# Antibody variants against a bacterial DUF4168 domain-containing protein

Target, the DUF4168 domain-containing protein: MKKLITLCLFALTLLLSSQNMTAQNTLEINAEANSKTKALRKTVKFEETKMDAVYKAYQSYGIAYKKIRSDLEGNADRLKKIDTFLDSQLGEILTEEQYIIYLKYFRDK

Starting Fv, with heavy (HC) and light (LC) chains each numbered sequentially: VH: QVQLVQSGAEVKKPGASVKVSCKAFGYTFTDGFMHWVRQAPGQGLEWVGWIKPDDGKTNYAQKFQGRVTMTRDTSISTAYMELSRLRSDDTAVYYCARNGGGSVGLAIWGQGTMVTVSS VL: DIQMTQSPSSVSASVGDRVTIACRASESIINLLNWYQQRPGKAPQLLIYAASILQSGVPSRFSGSGSGTDFTLTINSLQPEDFATYYCQQRDLKGSTFGGGTKLEIK

Computed backbone of the complex, before any changes:
């Protein structure tokens, strides 16, 4: 009984730590997406009505990037694909002038 | 559907001028840039310039400075390119072209206008 | 004006081959490079923009790479409809320049 309770408490501690890391990763992804959206708008000056679409593009990128972050060299093809997808999503949202500015100045940070 | 329709073929003598039109359909004409690109028979593509239909601002390739004028009429969604002091080496197909919605490349092209300059 | 140099000027290849076409800018254009296909008697068609992004509807056997001054277009597993002339183009807010073209011919 004593050993089973200790195992359950340890398992519960591991589960709570895993939930906290998952919650922290989500907050980090959303904060970075919001920060990148605001920085892009400051540089490119896209309309406020496009803010949610741009945020969702960066949020999706952050989710996909997190899955490969621990081994970027082993996931080089996937990194190229998620970078290319972000660029294409922003191309759908931004005007031609805004998108040229994004490609020239912002994408290469 | 997005479409660019150009005026018909022209035959001109050296020293004359030509004005080619490009009518836009299926999008907001004042968005973005309208480009003009020419191609001499058997030769490559040559960028002539662009116009912003919104404000009428233009930029021309150095080779055409002083001979080309690009204008537009927003009431009929039409862009124009006028090339003056024509010479035989201006014989070419002249295209208007613009970006597609999700790209910075020239995704949409007119059918082309053949301009022949002969003595 | 920025000069764009394409090589080779022509290439002869067979269906199923892998073909690579090069484009070099006289100064850095970062990634502001587009690729076009032109079949005889037709207007050019956009293949790739921003160096590596496929235009909608373009087959995945086409790919683009490079940045700065050196760029490539690669066609994997060449098909009969791919015999055409290919052009690179630099594009920024001020203007544009095309490369001289590469004619891809059937062997």
């Amino acid at each position: 009984m004593k050993k089973l309770i200790t195992l359950c408490l340890f398992a519960l501690t591991l589960l709570l730590s895993s939930q906290n890391m998952t919650a922290q990763n989500t907050l980090e992804i959303n904060a970075e997406a919001n920060s990148k959206t605001k920085a892009l708008r400051k540089t490119v000056k896209f309309e406020e009505t496009k803010m949610d679409a741009v945020y969702k593009a960066y949020q999706s990128y952050g989710i996909a990037y997190k899955k490969i972050r621990s081994d970027l060299e082993g996931n080089a093809d996937r990194l190229k694909k998620i970078d290319t997808f972000l660029d294409s999503q922003l191309g759908e949202i931004l005007t031609e002038e805004q998108y040229i500015i994004y490609l020239k100045y912002f994408r290469d940070k | 559907q997005v479409q660019l329709v150009q005026s018909g073929a022209e035959v001109k003598k050296p020293g004359a001028s030509v004005k080619v039109s490009c009518k836009a359909f299926g999008y907001t004409f004042t968005d973005g840039f309208m480009h003009w690109v020419r191609q001499a028979p058997g030769q490559g593509l040559e960028w002539v310039g662009w116009i912003k239909p919104d404000d009428g601002k233009t930029n021309y390739a150095q080779k055409f400075q002083g001979r080309v004028t690009m204008t537009r009429d927003t009431s009929i969604s039409t862009a124009y390119m006028e090339l003056s002091r024509l010479r035989s080496d201006d014989t070419a197909v002249y295209y208007c072209a613009r970006n597609g919605g999700g790209s910075v490349g020239l995704a949409i092209w007119g059918q082309g206008t053949m301009v022949t300059v002969s003595s | 004006d920025i000069q764009m140099t394409q090589s080779p000027s022509s290439v002869s290849a067979s269906v199923g081959d892998r073909v690579t076409i090069a484009c070099r800018a006289s100064e850095s254009i970062i990634n502001l490079l587009n690729w076009y296909q032109q079949r005889p008697g037709k207007a050019p068609q956009l293949l790739i923009y921003a160096a590596s992004i496929l235009q909608s509807g373009v087959p995945s056997r086409f790919s683009g790479s490079g940045s700065g001054t050196d760029f490539t277009l690669t066609i994997n597993s060449l098909q009969p409809e791919d015999f055409a002339t290919y052009y690179c183009q630099q594009r920024d807010l001020k203007g544009s320049t095309f490369g001289g073209g590469t004619k891809l011919e059937i062997k």

All structures and outcomes described here were computed, and none was confirmed by experiment.

## Candidate 1

LC L93R made a poorer predicted binder than the starting design, which served as the baseline. The change replaced a hydrophobic side chain in CDR-L3 with a long, positively charged one. Neither antibody could be placed reliably on the target, so no particular contact explained the loss.

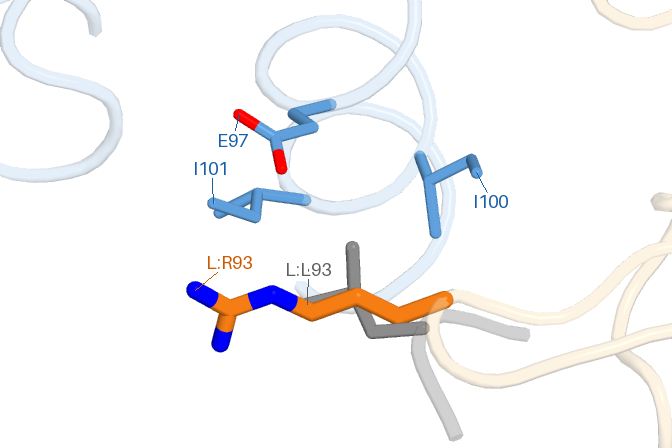
LC L93R is shown with the old side chain in gray, the new one in orange, and target Glu97, Ile100 and Ile101 in blue. Each close-up shows one of several predicted models, with close polar atoms joined by dashes; a bond that most other predictions lack is treated as absent in the text.

## Candidate 2

With HC G102P + LC R91Q, computed binding went down. Proline restricted the CDR-H3 backbone where glycine had allowed freedom, while glutamine removed a positive charge from CDR-L3. There was no dependable binding geometry to inspect, and the two effects could not be separated.

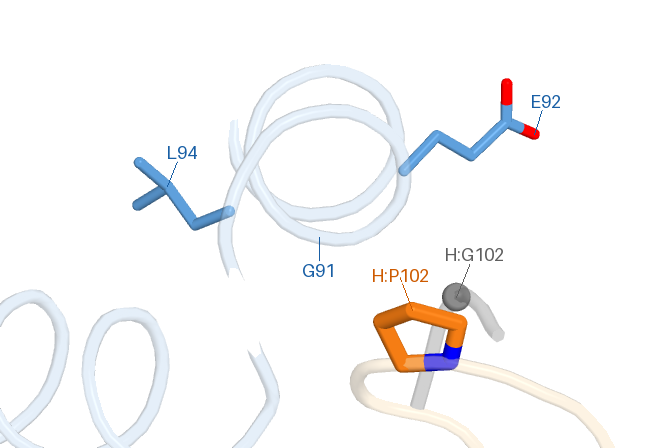
HC G102P is shown with target Gly91, Glu92 and Leu94.

## Candidate 3

HC N99D was predicted to diminish binding. Aspartate is nearly the same shape as asparagine, which suggested that the cost came from adding a negative charge, or losing a hydrogen-bond donor, at the base of CDR-H3. The complex was too uncertain to identify a target partner.

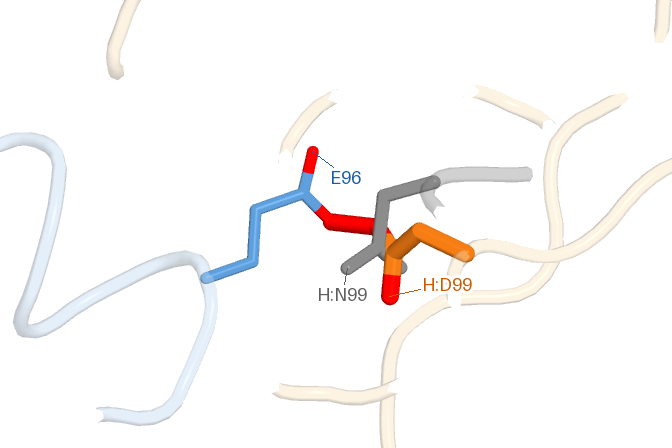
HC N99D appears alongside target Glu96.

## Candidate 4

HC V104F + LC S52N + LC L93M gave a poorer predicted binder. The changes put an aromatic ring in CDR-H3, exchanged a hydroxyl for an amide in CDR-L2, and swapped a branched side chain for a more flexible one in CDR-L3. Placement on the target stayed unresolved, leaving the cause open.

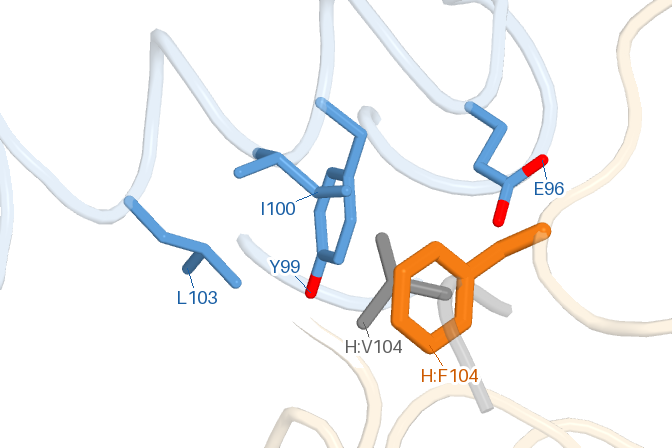
HC V104F is drawn with target Glu96, Tyr99, Ile100 and Leu103.

## Candidate 5

Computed binding fell with LC L32F + LC I53L. Both positions remained hydrophobic, with added bulk in CDR-L1 and a shifted branch point in CDR-L2. Shape may therefore have mattered at one of them, although there were no trustworthy contacts to support that reading.

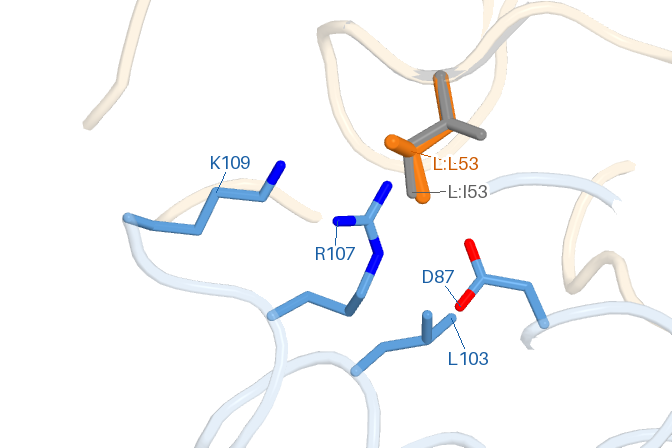
LC I53L is shown with target Asp87, Leu103, Arg107 and Lys109, the old binder laid onto the new pose.

## Candidate 6

LC L32I + LC D92Y lowered predicted binding. Isoleucine brought branching closer to the CDR-L1 backbone, and tyrosine replaced a small acid in CDR-L3 with a large neutral ring. Without a settled complex, neither change could be singled out.

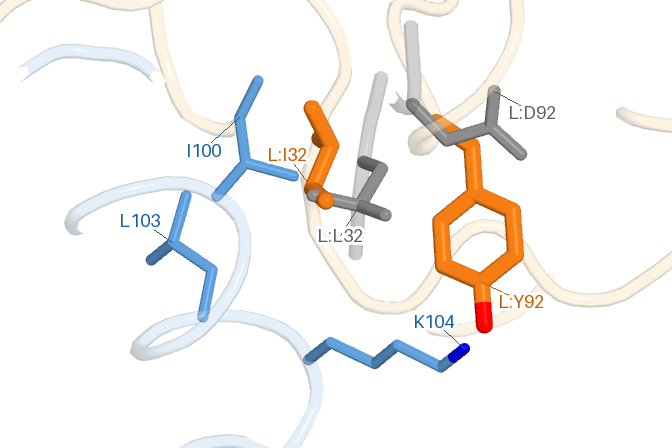
LC L32I + LC D92Y appears with target Ile100, Leu103 and Lys104.

## Candidate 7

LC N31Q + LC A50P + LC I53E was a poorer predicted binder, and the starting design remained the baseline. The CDR-L1 amide grew by one carbon, while CDR-L2 acquired both a backbone constraint and a negative charge. The modelled arrangement was too doubtful to explain the result.

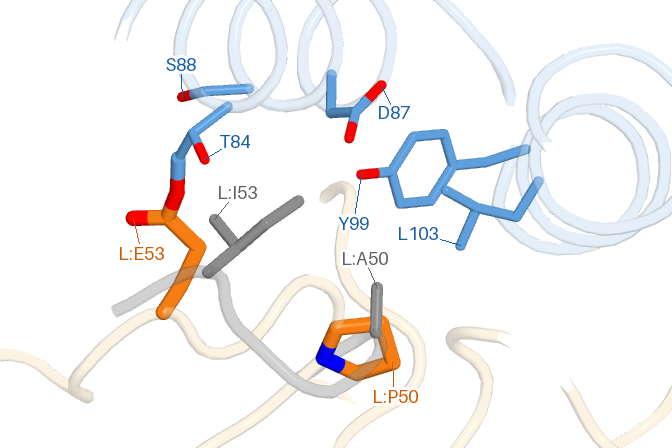
LC A50P + LC I53E is drawn with target Thr84, Asp87, Ser88, Tyr99 and Leu103.

## Candidate 8

HC S103G + LC I30E + LC I53V was predicted to boost binding greatly, and all three changes entered the baseline. The antibody now sat in a well-defined position. In CDR-H3, HC Gly103 formed a main-chain hydrogen bond with the backbone of target Gly91. LC Glu30 in CDR-L1 lay against target Lys104, and LC Val53 in CDR-L2 rested on target Asp87 and Ser88.

Glycine may have eased the close approach of the two backbones, and glutamate was plausibly a better neighbor for lysine than isoleucine, though no salt bridge was seen. This comparison alone could not divide the credit.

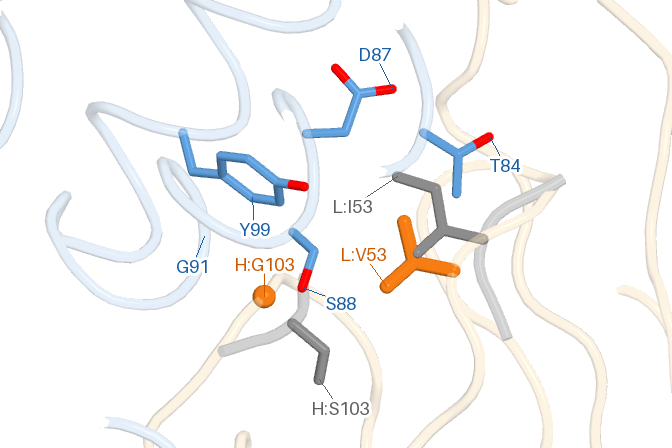
HC S103G + LC I53V is shown with target Thr84, Asp87, Ser88, Gly91 and Tyr99.

## Candidate 9

LC L93F sent computed binding sharply down. In the baseline, LC Leu93 fitted against Glu97 and Ile100 on a target helix, but with phenylalanine the antibody lost its defined placement. Since the side chain was still hydrophobic, the likely problem was that a broad, rigid ring could not reproduce leucine's fit.

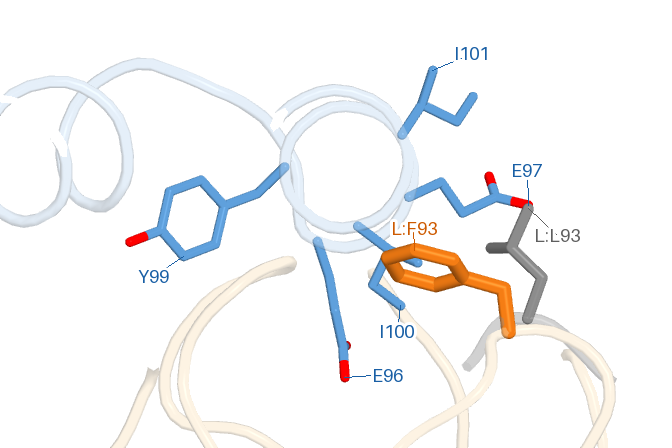
LC L93F is laid onto the earlier design's pose, with target Glu96, Glu97, Tyr99, Ile100 and Ile101.

## Candidate 10

HC G102K + LC E30S + LC N31K produced a far poorer predicted binder. HC Gly102 had grazed target Gly91, LC Glu30 had leaned on target Lys104, and LC Asn31 had made marginal contact with target Asp87, Leu103 and Arg107. The variant had no reliable orientation. Crowding in CDR-H3 was one possible cause, and a more positive CDR-L1 facing basic target residues was another.

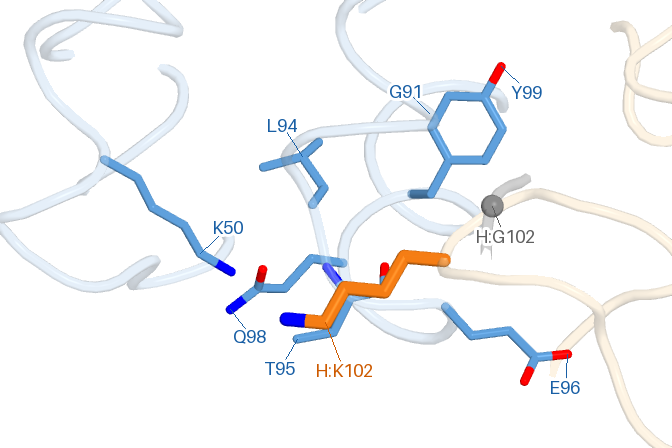
HC G102K is laid onto the earlier design's pose, with target residues including Gly91, Leu94, Glu96 and Tyr99.

## Candidate 11

LC E30I was predicted to diminish binding severely. Restoring the starting isoleucine removed the glutamate beside target Lys104, and the complex became uncertain even with HC Gly103 and LC Val53 retained. This isolated LC position 30 as important to the baseline, probably because a polar side chain suited the lysine's surroundings better than a purely hydrophobic one.

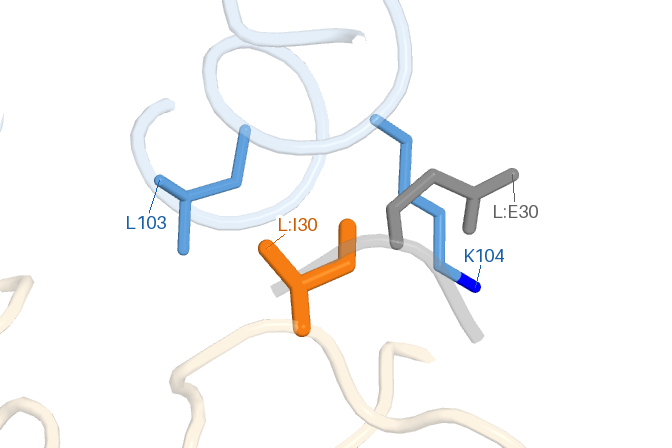
LC E30I appears with target Leu103 and Lys104.

## Candidate 12

Computed binding dropped steeply with LC N31D. The asparagine had only brushed target Asp87, Leu103 and Arg107, yet replacing it with a similarly sized acid left no convincing binding mode. Those light contacts hardly accounted for so large a loss. Repulsion from target Asp87 was a possible contributor, despite the nearby arginine.

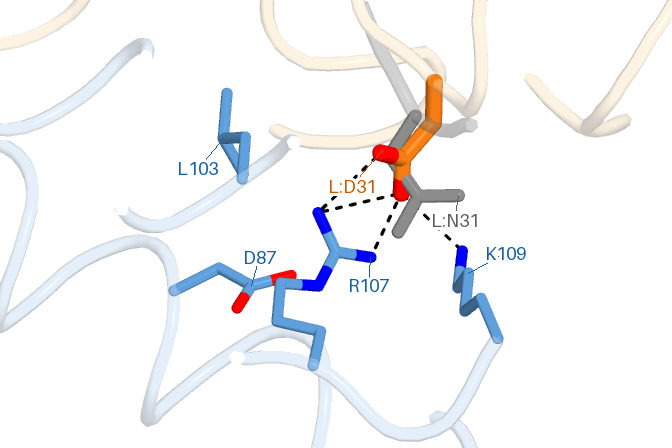
LC N31D is drawn with target Asp87, Leu103, Arg107 and Lys109.

## Candidate 13

HC G32K made a much poorer predicted binder. This CDR-H1 glycine had been just within reach of target Glu96, so lysine might have supplied a complementary charge. Instead, the antibody could no longer be positioned with confidence. The site may have lacked room for a long side chain, or the loop may have needed glycine's backbone freedom.

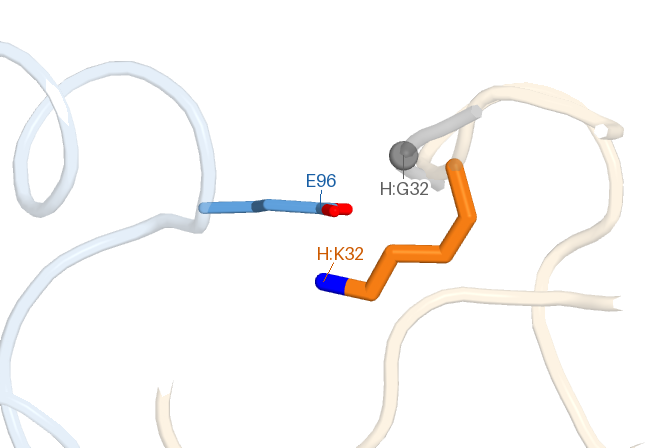
HC G32K is laid onto the earlier design's pose, with target Glu96.

## Candidate 14

With HC F33Y + HC G101D + LC V53I, computed binding went far down. HC Phe33 had rested against target Glu96 and Glu97, HC Gly101 had no persistent target contact, and LC Val53 had met target Asp87 and Ser88. The new contacts could not be established. An extra hydroxyl in CDR-H1, an acid in CDR-H3 or added bulk in CDR-L2 could each have disturbed the fit.

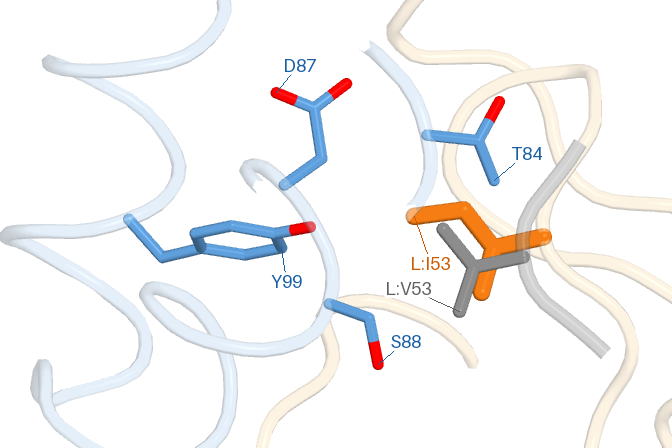
LC V53I is shown with target Thr84, Asp87, Ser88 and Tyr99.

## Candidate 15

LC N31K + LC R91I was a better predicted binder and became the baseline. Where asparagine had made only glancing contacts, LC Lys31 lay against target Arg107, despite their like charges. In CDR-L3, LC Arg91 had formed a salt bridge with target Glu96, which isoleucine scarcely reached. Meanwhile, the backbone of HC Phe33 gained a hydrogen bond to that glutamate.

Charge alone would have argued against both changes. Closer packing and the new hydrogen bond may have outweighed the electrostatic costs, but neither change was tested alone.

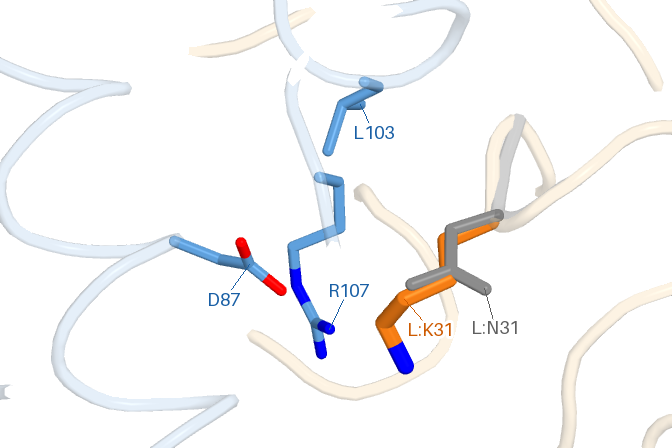
LC N31K appears with target Asp87, Leu103 and Arg107.

## Candidate 16

Computed binding went up with LC K31Y, and the tyrosine was carried forward. It kept the contact with target Arg107, removed the close pairing of positive charges, and extended to target Asp108, which it both touched and hydrogen-bonded. A neutral ring tipped with a hydroxyl seemed well suited to this arginine and aspartate pair in a target loop. The gain came despite loss of the hydrogen bond from the HC Phe33 backbone to target Glu96.

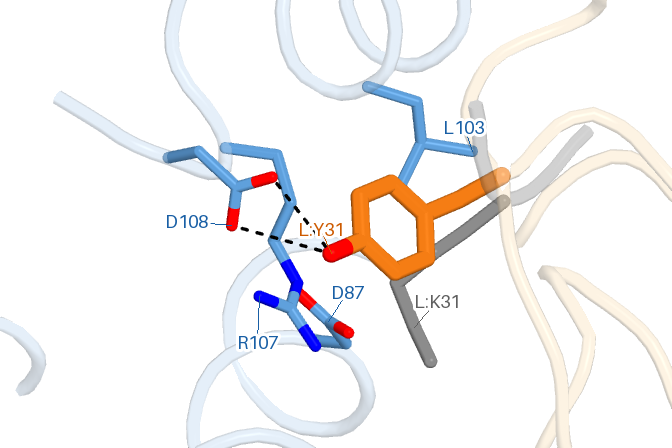
LC K31Y is drawn with target Asp87, Leu103, Arg107 and Asp108.

## Candidate 17

HC G103A + LC Y31L + LC S52D was predicted to diminish binding greatly. HC Ala103 preserved the backbone hydrogen bond to target Gly91 and added packing there. LC Leu31 contacted target Leu103 and Arg107 but gave up tyrosine's interactions with Asp108. LC Asp52 kept serine's hydrogen bond to target Thr84 and pressed against that residue, while bringing a negative charge close to target Asp87.

Elsewhere, LC Glu30 lost its contact with target Lys104, and both HC His35 and the HC Phe33 backbone gained hydrogen bonds to target Glu96. The lost CDR-L1 contacts and the repulsion between acids plausibly outweighed those gains, though no single change could be blamed.

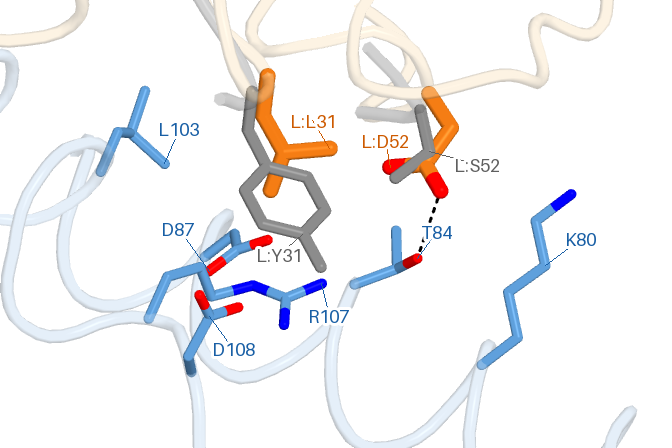
LC Y31L + LC S52D is shown with target Lys80, Thr84, Asp87, Leu103, Arg107 and Asp108.

## Candidate 18

LC E30S + LC V53I yielded a poorer predicted binder. LC Ser30 traded glutamate's contact with target Lys104 for a hydrogen bond to the backbone of target Leu103. LC Ile53 met target Asp87 and Ser88 as valine had, but nearby LC Ala50 lost contact with target Tyr99. The cost could have come from releasing the lysine, from the larger side chain shifting CDR-L2, or from both.

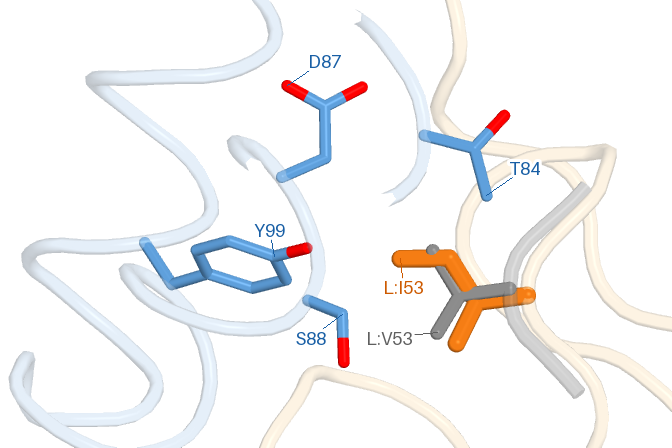
LC V53I appears with target Thr84, Asp87, Ser88 and Tyr99.

## The resulting design and the target's preferences

Candidate 16 was the best overall and a far better predicted binder than the start. It carried HC S103G + LC I30E + LC N31Y + LC I53V + LC R91I, and its interface was modelled with confidence.

Final sequence: VH: QVQLVQSGAEVKKPGASVKVSCKAFGYTFTDGFMHWVRQAPGQGLEWVGWIKPDDGKTNYAQKFQGRVTMTRDTSISTAYMELSRLRSDDTAVYYCARNGGGGVGLAIWGQGTMVTVSS VL: DIQMTQSPSSVSASVGDRVTIACRASESIEYLLNWYQQRPGKAPQLLIYAASVLQSGVPSRFSGSGSGTDFTLTINSLQPEDFATYYCQQIDLKGSTFGGGTKLEIK

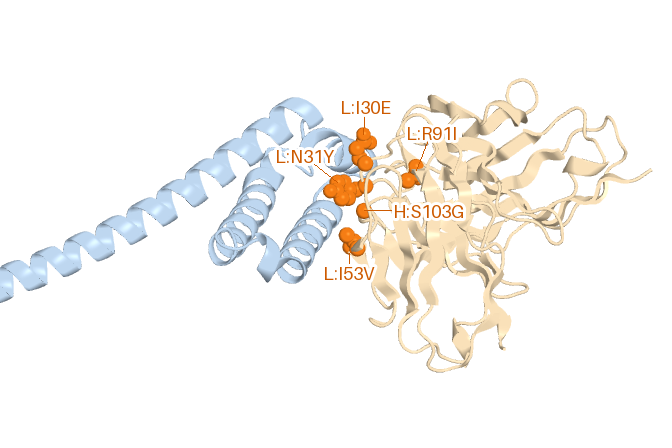
The whole final complex is shown with the target in pale blue, the binder in pale orange, and side chains that differ from the start as orange spheres.

The predictions favored hydrophobic side chains over the target helix bearing Tyr99, Ile100, Ile101 and Leu103, supplied by HC Val104 and by LC Leu32, Tyr49, Ala50 and Leu93. At the acidic end of that helix, HC Phe33 covered target Glu96 and Glu97, HC Asn99 offered a neutral amide to Glu96, and HC Lys52 formed a salt bridge with Glu97. A salt bridge from LC position 91 was dispensable.

In CDR-L1, single changes supported glutamate at LC position 30 beside target Lys104, and tyrosine at LC position 31 against target Arg107 and Asp108. Small, uncharged residues met the neighboring target helix, with LC Ser52 at Thr84, LC Val53 at Asp87 and Ser88, and HC Gly103 at Gly91, although the evidence for these came only from combined changes.

The predictions argued against isoleucine at LC position 30, aspartate at LC position 31 or HC position 99, lysine in place of HC Gly32, and phenylalanine or arginine in place of LC Leu93. Overall, they favored a closely fitted hydrophobic center with polar partners around it, and no added negative charge near target Asp87.